Substitutions in a nanobody directed at a T9SS type A sorting domain

The target was the T9SS type A sorting domain-containing protein of Flavobacterium hydrocarbonoxydans.

Target sequence: MTTKDGQVLQTCNTQLTLKSSYEAKLYPNPVQPGQTITVEADFPAEELETLQISIYSLSGKLIKTLKTSTSKTEIALPQATEGSTYLVLLQTANIKKSLKVIVNK

Starting nanobody, numbered sequentially along the chain: QVQLVESGGGLVQPGGSLRLSCAASGFTLSSYSNYWVRQAPGKGPEWLSHMSAGSNSAKYTDSVKGRFTISRDNAKNTLYLQMNSLKPDDTAVYYCVAYPDIPSASSYWGQGTQVTVSS

This is the structural model for those sequences.
């Protein structure tokens, strides 16, 4: 490897290369307290096999976590007492995406 | 193509400092809410600091307030985290996150940069 190329190692870690088509969404948003949301992950099938979905408060408190292998996942949200924003993290071996969900008071 | 690339992580002794950078391409960073998030082994992500879209005002969680400073250079489309007075408990992978201000729209995350604070 030469310094001119800036490349020290050719690796087979192509699964770590960002792919522009990785999208996620959730609905309904806003959602009523105690209602379910649907999280959609437009991810390759091999990535879906390791998909973990976690819900956090804005302060980083873990609210719920689950593993799934499907592109659509229904999630029941806890009862909220005020209009609250939560962060929904979708994580696989190579993909990390998050969504905001607003829970009505 | 949208991309966030973090850099500047490494091994540092307690009390030391590091400056993390997050270079954005494919979108204008200041049009999004920008966050620094860290995740330590065996723990959930901790949302450390953010700058709201269209704003230079910054907010911090209590665990880093006074020690960490978030900033953004709009000309370079780059977000920074200046970390001072580092502690072993700051050891984590640090991520840059950009959130569109449209509900239900997905965020963009970088691949993360490892920060290790150890003697």
């Amino acid at each position: 490897m030469t310094t001119k190329d800036g490349q020290v190692l050719q690796t087979c870690n192509t699964q770590l290369t960002l792919k522009s088509s990785y999208e996620a969404k959730l609905y309904p948003n806003p959602v009523q307290p105690g209602q379910t949301i649907t999280v959609e992950a437009d991810f390759p099938a091999e990535e879906l096999e390791t998909l973990q979905i976690s819900i956090y408060s804005l302060s980083g408190k873990l609210i719920k976590t689950l593993k799934t292998s499907t592109s659509k996942t229904e999630i029941a949200l806890p009862q909220a007492t005020e209009g609250s924003t939560y962060l929904v993290l979708l994580q696989t071996a190579n993909i990390k995406k998050s969504l905001k969900v607003i829970v009505n008071k | 193509q949208v991309q966030l690339v973090e850099s500047g992580g490494g091994l540092v002794q307690p009390g030391g400092s590091l400056r993390l950078s997050c270079a954005a391409s494919g979108f204008t960073l200041s049009s999004y809410s920008n966050y620094w998030v860290r995740q330590a082994p065996g723990k959930g992500p901790e949302w450390l600091s953010h700058m709201s879209a269209g704003s230079n005002s910054a907010k911090y969680t209590d665990s880093v307030k006074g020690r960490f400073t978030i900033s953004r250079d709009n000309a370079k489309n780059t977000l920074y985290l200046q970390m001072n007075s580092l502690k072993p408990d700051d050891t984590a992978v640090y991520y840059c996150v950009a959130y569109p201000d449209i509900p239900s729209a997905s965020s963009y995350w970088g691949q993360g940069t490892q920060v290790t604070v150890s003697s």

All structures and effects were computed, and none was measured by experiment.

The first round placed threonine and alanine at Pro100 and Asp101 in the binder's CDR3. Neither original residue had assignable contacts, because the starting design, which served as the parent, could not be reliably positioned on the target. The changes appeared to leave predicted affinity lower. The binding mode remained uncertain, and they were dropped.

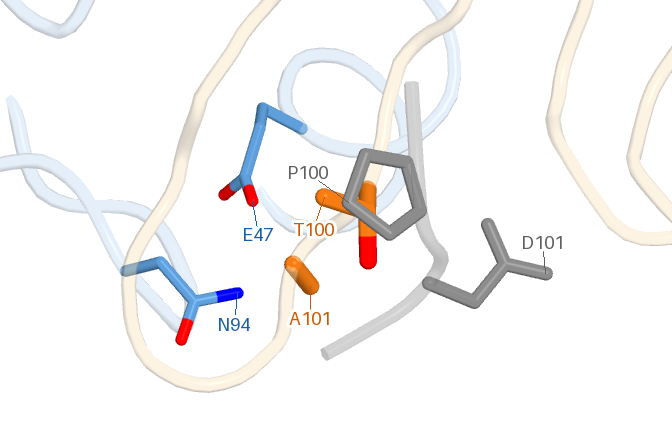
Thr100 and Ala101 with target Glu47 and Asn94, the old binder overlaid on the new pose (old side chains gray, new ones orange, target residues blue). Only one of the repeated predictions is pictured each time, with dashes for its possible hydrogen bonds; the text counts only contacts that most of the models share.

Valine was next tried in place of Ser104, another CDR3 residue without known partners. Carrying it, the binder formed a modelled interaction that roughly matched the parent's. Exchanging a hydroxyl for a small branched hydrocarbon did not settle the pose, and serine stayed.

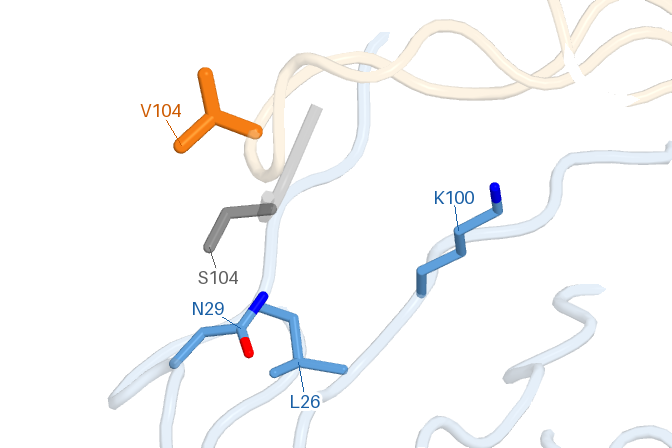
Valine in place of Ser104, with target Leu26, Asn29 and Lys100.

The third round combined glutamate in place of Asp101 with threonine in place of Ser107, both at CDR3 sites of undetermined contact. Predicted engagement with the target was impaired. Each change added just one carbon, but no dependable structure showed which was responsible, and neither was kept.

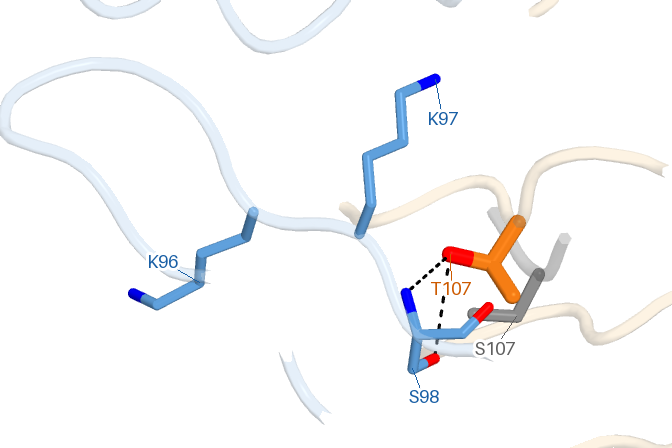
Threonine in place of Ser107, with target Lys96, Lys97 and Ser98.

Serine then replaced Pro103 and glutamine replaced Ser106, whose partners were likewise unknown. Introducing the pair decreased computed affinity, and it was discarded. Removing proline may have loosened CDR3, although the pose was too doubtful to confirm this.

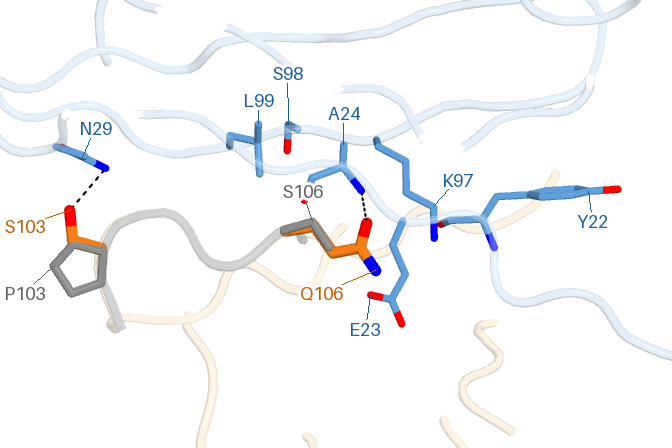
Ser103 and Gln106, with target residues including Asn29, Lys97 and Leu99.

In the fifth round, isoleucine stood in place of Ser104 and asparagine in place of Ser106, again with no prior contacts to go by. Predicted binding was weakened. No credible interface emerged to explain the loss, and both serines remained.

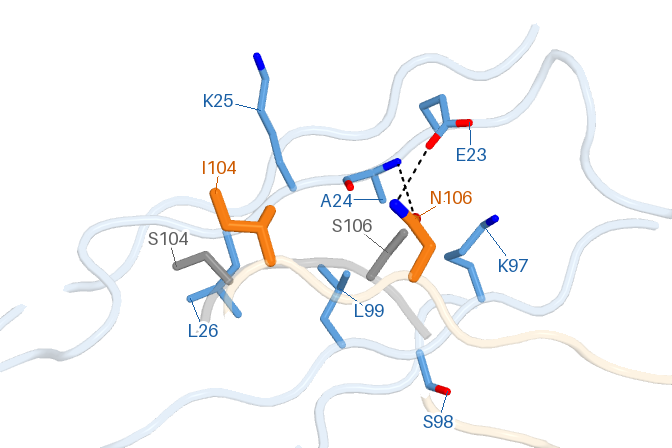
Ile104 and Asn106, with target residues including Leu26, Lys97 and Leu99.

Proline in place of Ala105 was paired with leucine in place of Tyr108, two more CDR3 residues with undefined surroundings. Modelled affinity seemed lower. The pair constrained the backbone and removed an aromatic ring, but the unresolved complex implicated neither in particular, and both were set aside.

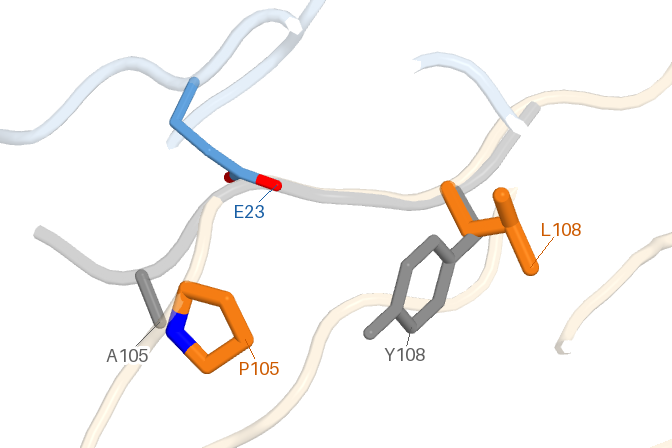
Pro105 and Leu108 with target Glu23, the old binder overlaid on the new pose.

The seventh round put tryptophan in place of Tyr35 in CDR1, which also had no established contacts. The predicted interaction was about as strong as the parent's. The larger ring did not define a binding mode and was not adopted.

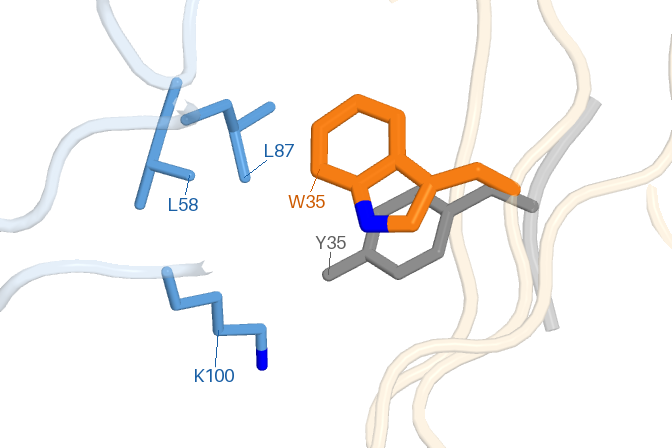
Tryptophan in place of Tyr35, with target Leu58, Leu87 and Lys100.

Isoleucine in place of Pro100 and lysine in place of Tyr108 followed, with the neighbours of both still unknown. Computed engagement was impaired. The placement stayed ambiguous, leaving the cause open, and the parent was retained.

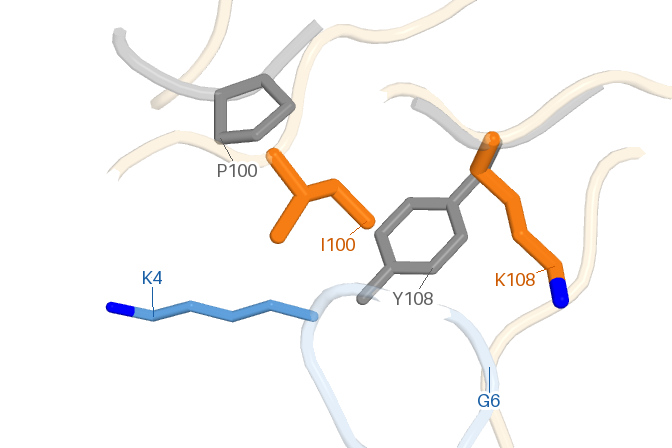
Ile100 and Lys108 with target Lys4 and Gly6, the old binder overlaid on the new pose.

The ninth round substituted glutamine for Ser104, which still lacked assigned partners. Introducing it left predicted affinity essentially unchanged, and it was not kept. The pose was again unreliable. Since valine had also been neutral, this side chain seemed to matter little in the starting design.

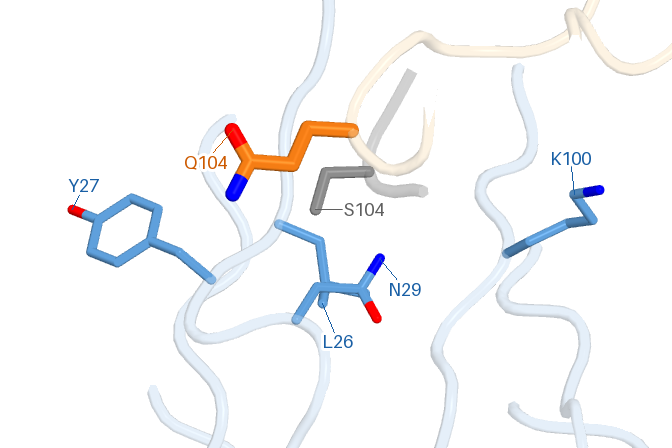
Glutamine in place of Ser104, with target Leu26, Tyr27, Asn29 and Lys100.

Tryptophan was then tested alone in place of Pro100, whose contacts remained undetermined. Modelled binding was weakened, and the change was rejected. No trustworthy pose resulted, but as every variant lacking this proline had fared worse, its ring may have helped shape CDR3.

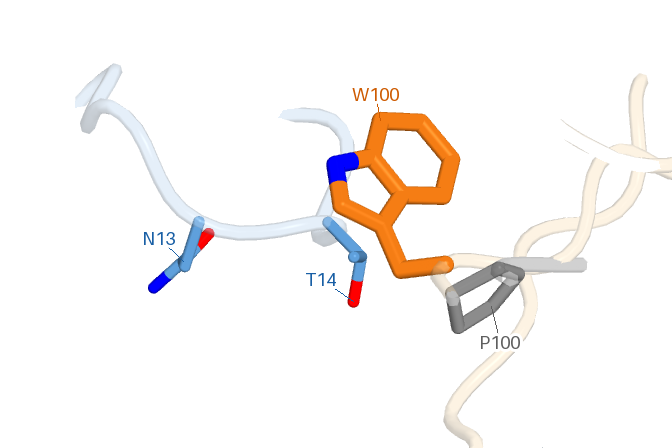
Tryptophan in place of Pro100, with target Asn13 and Thr14.

The eleventh round put histidine in place of Tyr99 in CDR3, another residue with no assignable contacts. Predicted affinity came out higher, and this design became the parent. The complex now had a defined pose, in which His99 rested against target strand residues Leu87, Ser98, Leu99 and Lys100 and hydrogen-bonded to both the backbone and side chain of Ser98. The smaller ring, able to donate and accept hydrogen bonds, probably fitted against this strand better than tyrosine could.

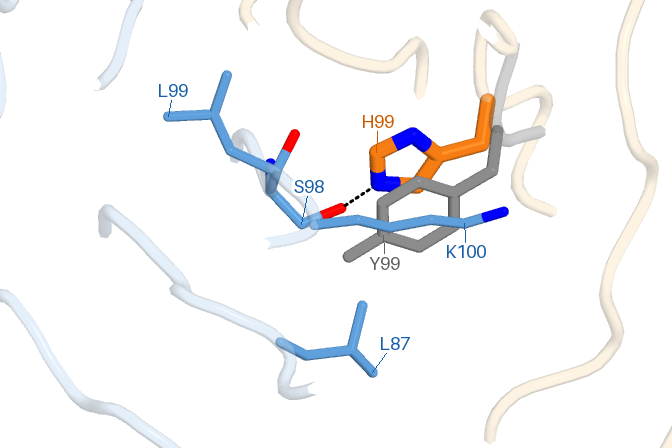
Histidine in place of Tyr99, with target Leu87, Ser98, Leu99 and Lys100.

Aspartate in place of Ser33 in CDR1 was next combined with leucine in place of Ser106 in CDR3. Ser33 had only grazed target Lys100, and Ser106 had lain at the fringe of target Ala24, Lys97, Ser98 and Leu99. Carrying both changes, the binder formed a stronger predicted interaction than the parent, and both were carried forward. Asp33 made a salt bridge with target Lys100, while Leu106 packed against target Lys97 and Leu99. Charge pairing and burial of hydrocarbon, which lysine's long stem also offers, were both plausible contributors, and their shares were not separated.

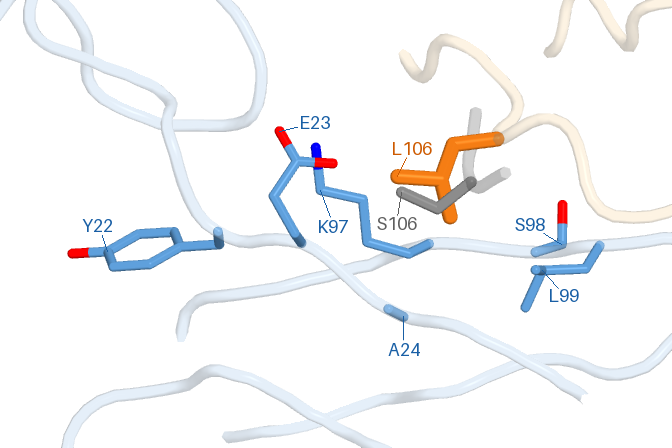
Leucine in place of Ser106, with target residues including Ala24, Lys97, Ser98 and Leu99.

The thirteenth round placed alanine at Ser107. This serine had rested on target Ser98, hydrogen-bonding to its side chain and backbone in addition to pairing with it main chain to main chain. Modelled engagement was enhanced, and alanine joined the parent. Only the main-chain bond survived, but framework Trp109 now packed against target Ser98 and framework Trp47 against target Gly60. The hydroxyl was apparently dispensable, and its removal may have let the framework settle closer.

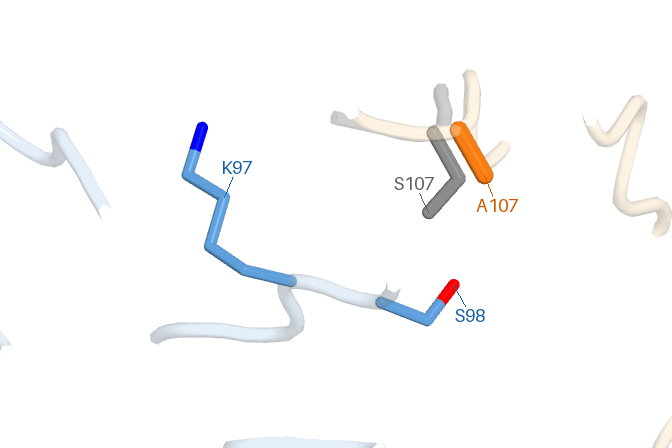
Alanine in place of Ser107, with target Lys97 and Ser98.

Glutamate in place of Asp101 was then coupled with aspartate in place of Pro103. Asp101 had formed a salt bridge with target Lys100, and Pro103 had lain against target Ile102. Introducing the pair decreased predicted affinity, so it was dropped. Glu101 lost the salt bridge, and Asp103 merely brushed target Asn29, Pro30 and Ile102. Binder Ser104 also lost its hydrogen bonds to target Asn29 and the backbone of target Lys100. The longer acid may have been misaligned, or the new charge ill suited to isoleucine, and either could have displaced the loop.

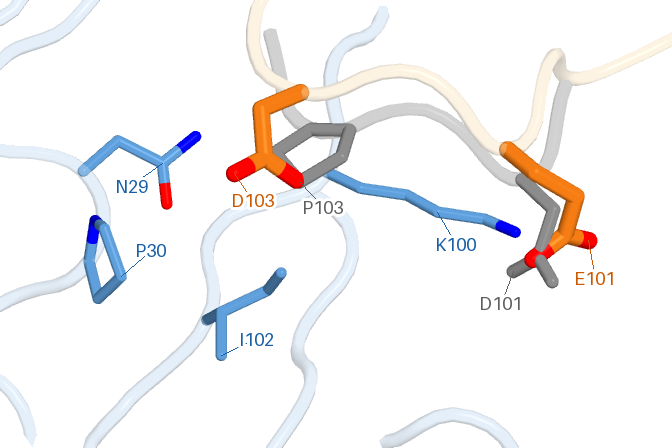
Glu101 and Asp103, with target Asn29, Pro30, Lys100 and Ile102.

In the fifteenth round, tyrosine stood in place of Pro100, which had made only slight contact with target Lys100. Computed binding was greatly weakened, and proline was retained. Tyr100 was just as peripheral, and binder Trp47 lost contact with target Gly60. These small differences hardly explained so large a loss. Together with the threonine, isoleucine and tryptophan variants, the result suggested that proline held CDR3 in a useful conformation.

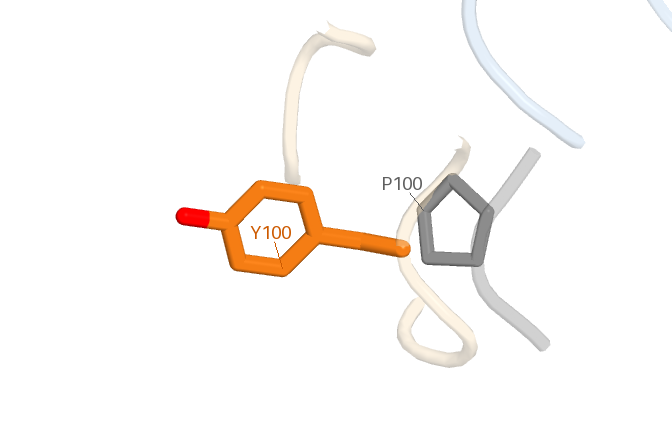
Tyrosine in place of Pro100, with no target residue near enough to be drawn.

Phenylalanine in place of Tyr35 was next introduced with leucine in place of Ala105. Tyr35 had packed against target Leu87 and hydrogen-bonded to the backbone of target Leu58, whereas Ala105 had scarcely reached target Ser98 and Leu99. Predicted affinity appeared higher, and both changes entered the parent. Phe35 kept the Leu87 contact without the hydrogen bond, and Leu105 remained marginal. Elsewhere, binder Asp33 gained packing against target Lys100, while binder Ser104 lost its backbone bond to that lysine and Trp47 its contact with target Gly60. A nonpolar ring may have suited the leucine surface, although tryptophan had brought no benefit earlier. The contacts did not clearly account for the gain, and neither change could be credited alone.

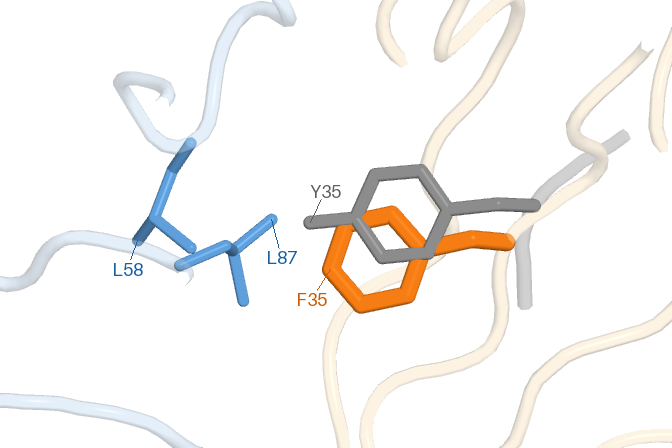
Phenylalanine in place of Tyr35, with target Leu58 and Leu87.

The seventeenth round put asparagine in place of Pro103, which had packed against target Ile102 and shared a main-chain hydrogen bond with target Lys100. Carrying it, the binder formed a weaker predicted interaction than the parent, and proline stayed. Asn103 still touched Ile102 and packed against target loop residue Asn29, hydrogen-bonding to its side chain and backbone, but the bond to Lys100 was gone. The new polar contacts probably could not replace proline's rigidity and backbone alignment, consistent with the losses in the pairs containing serine or aspartate here.

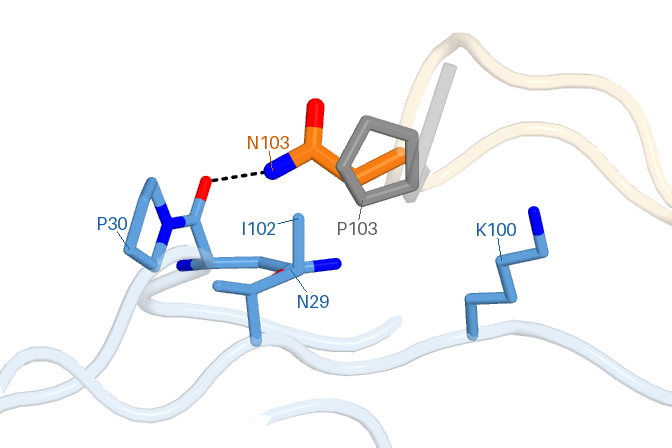
Asparagine in place of Pro103, with target Asn29, Pro30, Lys100 and Ile102.

The best design overall came from the sixteenth round and carried Asp33, Phe35, His99, Leu105, Leu106 and Ala107. Its predicted binding was far better than that of the starting design, and its interface was modelled with confidence.

Final sequence: QVQLVESGGGLVQPGGSLRLSCAASGFTLSSYDNFWVRQAPGKGPEWLSHMSAGSNSAKYTDSVKGRFTISRDNAKNTLYLQMNSLKPDDTAVYYCVAHPDIPSLLAYWGQGTQVTVSS

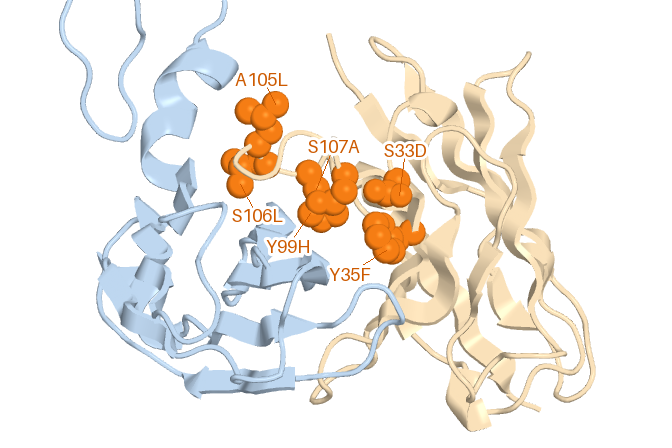
The final complex, with the target pale blue, the binder pale orange and the side chains that differ from the start as orange spheres.

Overall, the predictions favored a binder whose CDR3 lay along the target strand from Lys96 to Ile102, with main-chain hydrogen bonds from binder Ala107 to target Ser98 and from binder Pro100 and Pro103 to target Lys100. The clearest preferences were histidine at binder position 99, alanine over serine at 107, and proline at 100 and 103. Paired changes also supported an acid at 33 facing target Lys100, leucine at 106 against target Lys97 and Leu99, and phenylalanine at 35 over target Leu87, with Leu105 playing no clear role.

The unchanged remainder of the binder completed the modelled interface. Pro45, Trp47, Trp109 and CDR2 His50 covered target Tyr56, Leu58, Leu87 and Leu89, while Gln39 and Tyr95 hydrogen-bonded to target Gln91 and Lys96, respectively. The predictions argued against replacing Pro100, especially with a bulky aromatic, and against polar residues at 103. Less certainly, since these were tested only in pairs, they also disfavored altering Asp101 or Tyr108.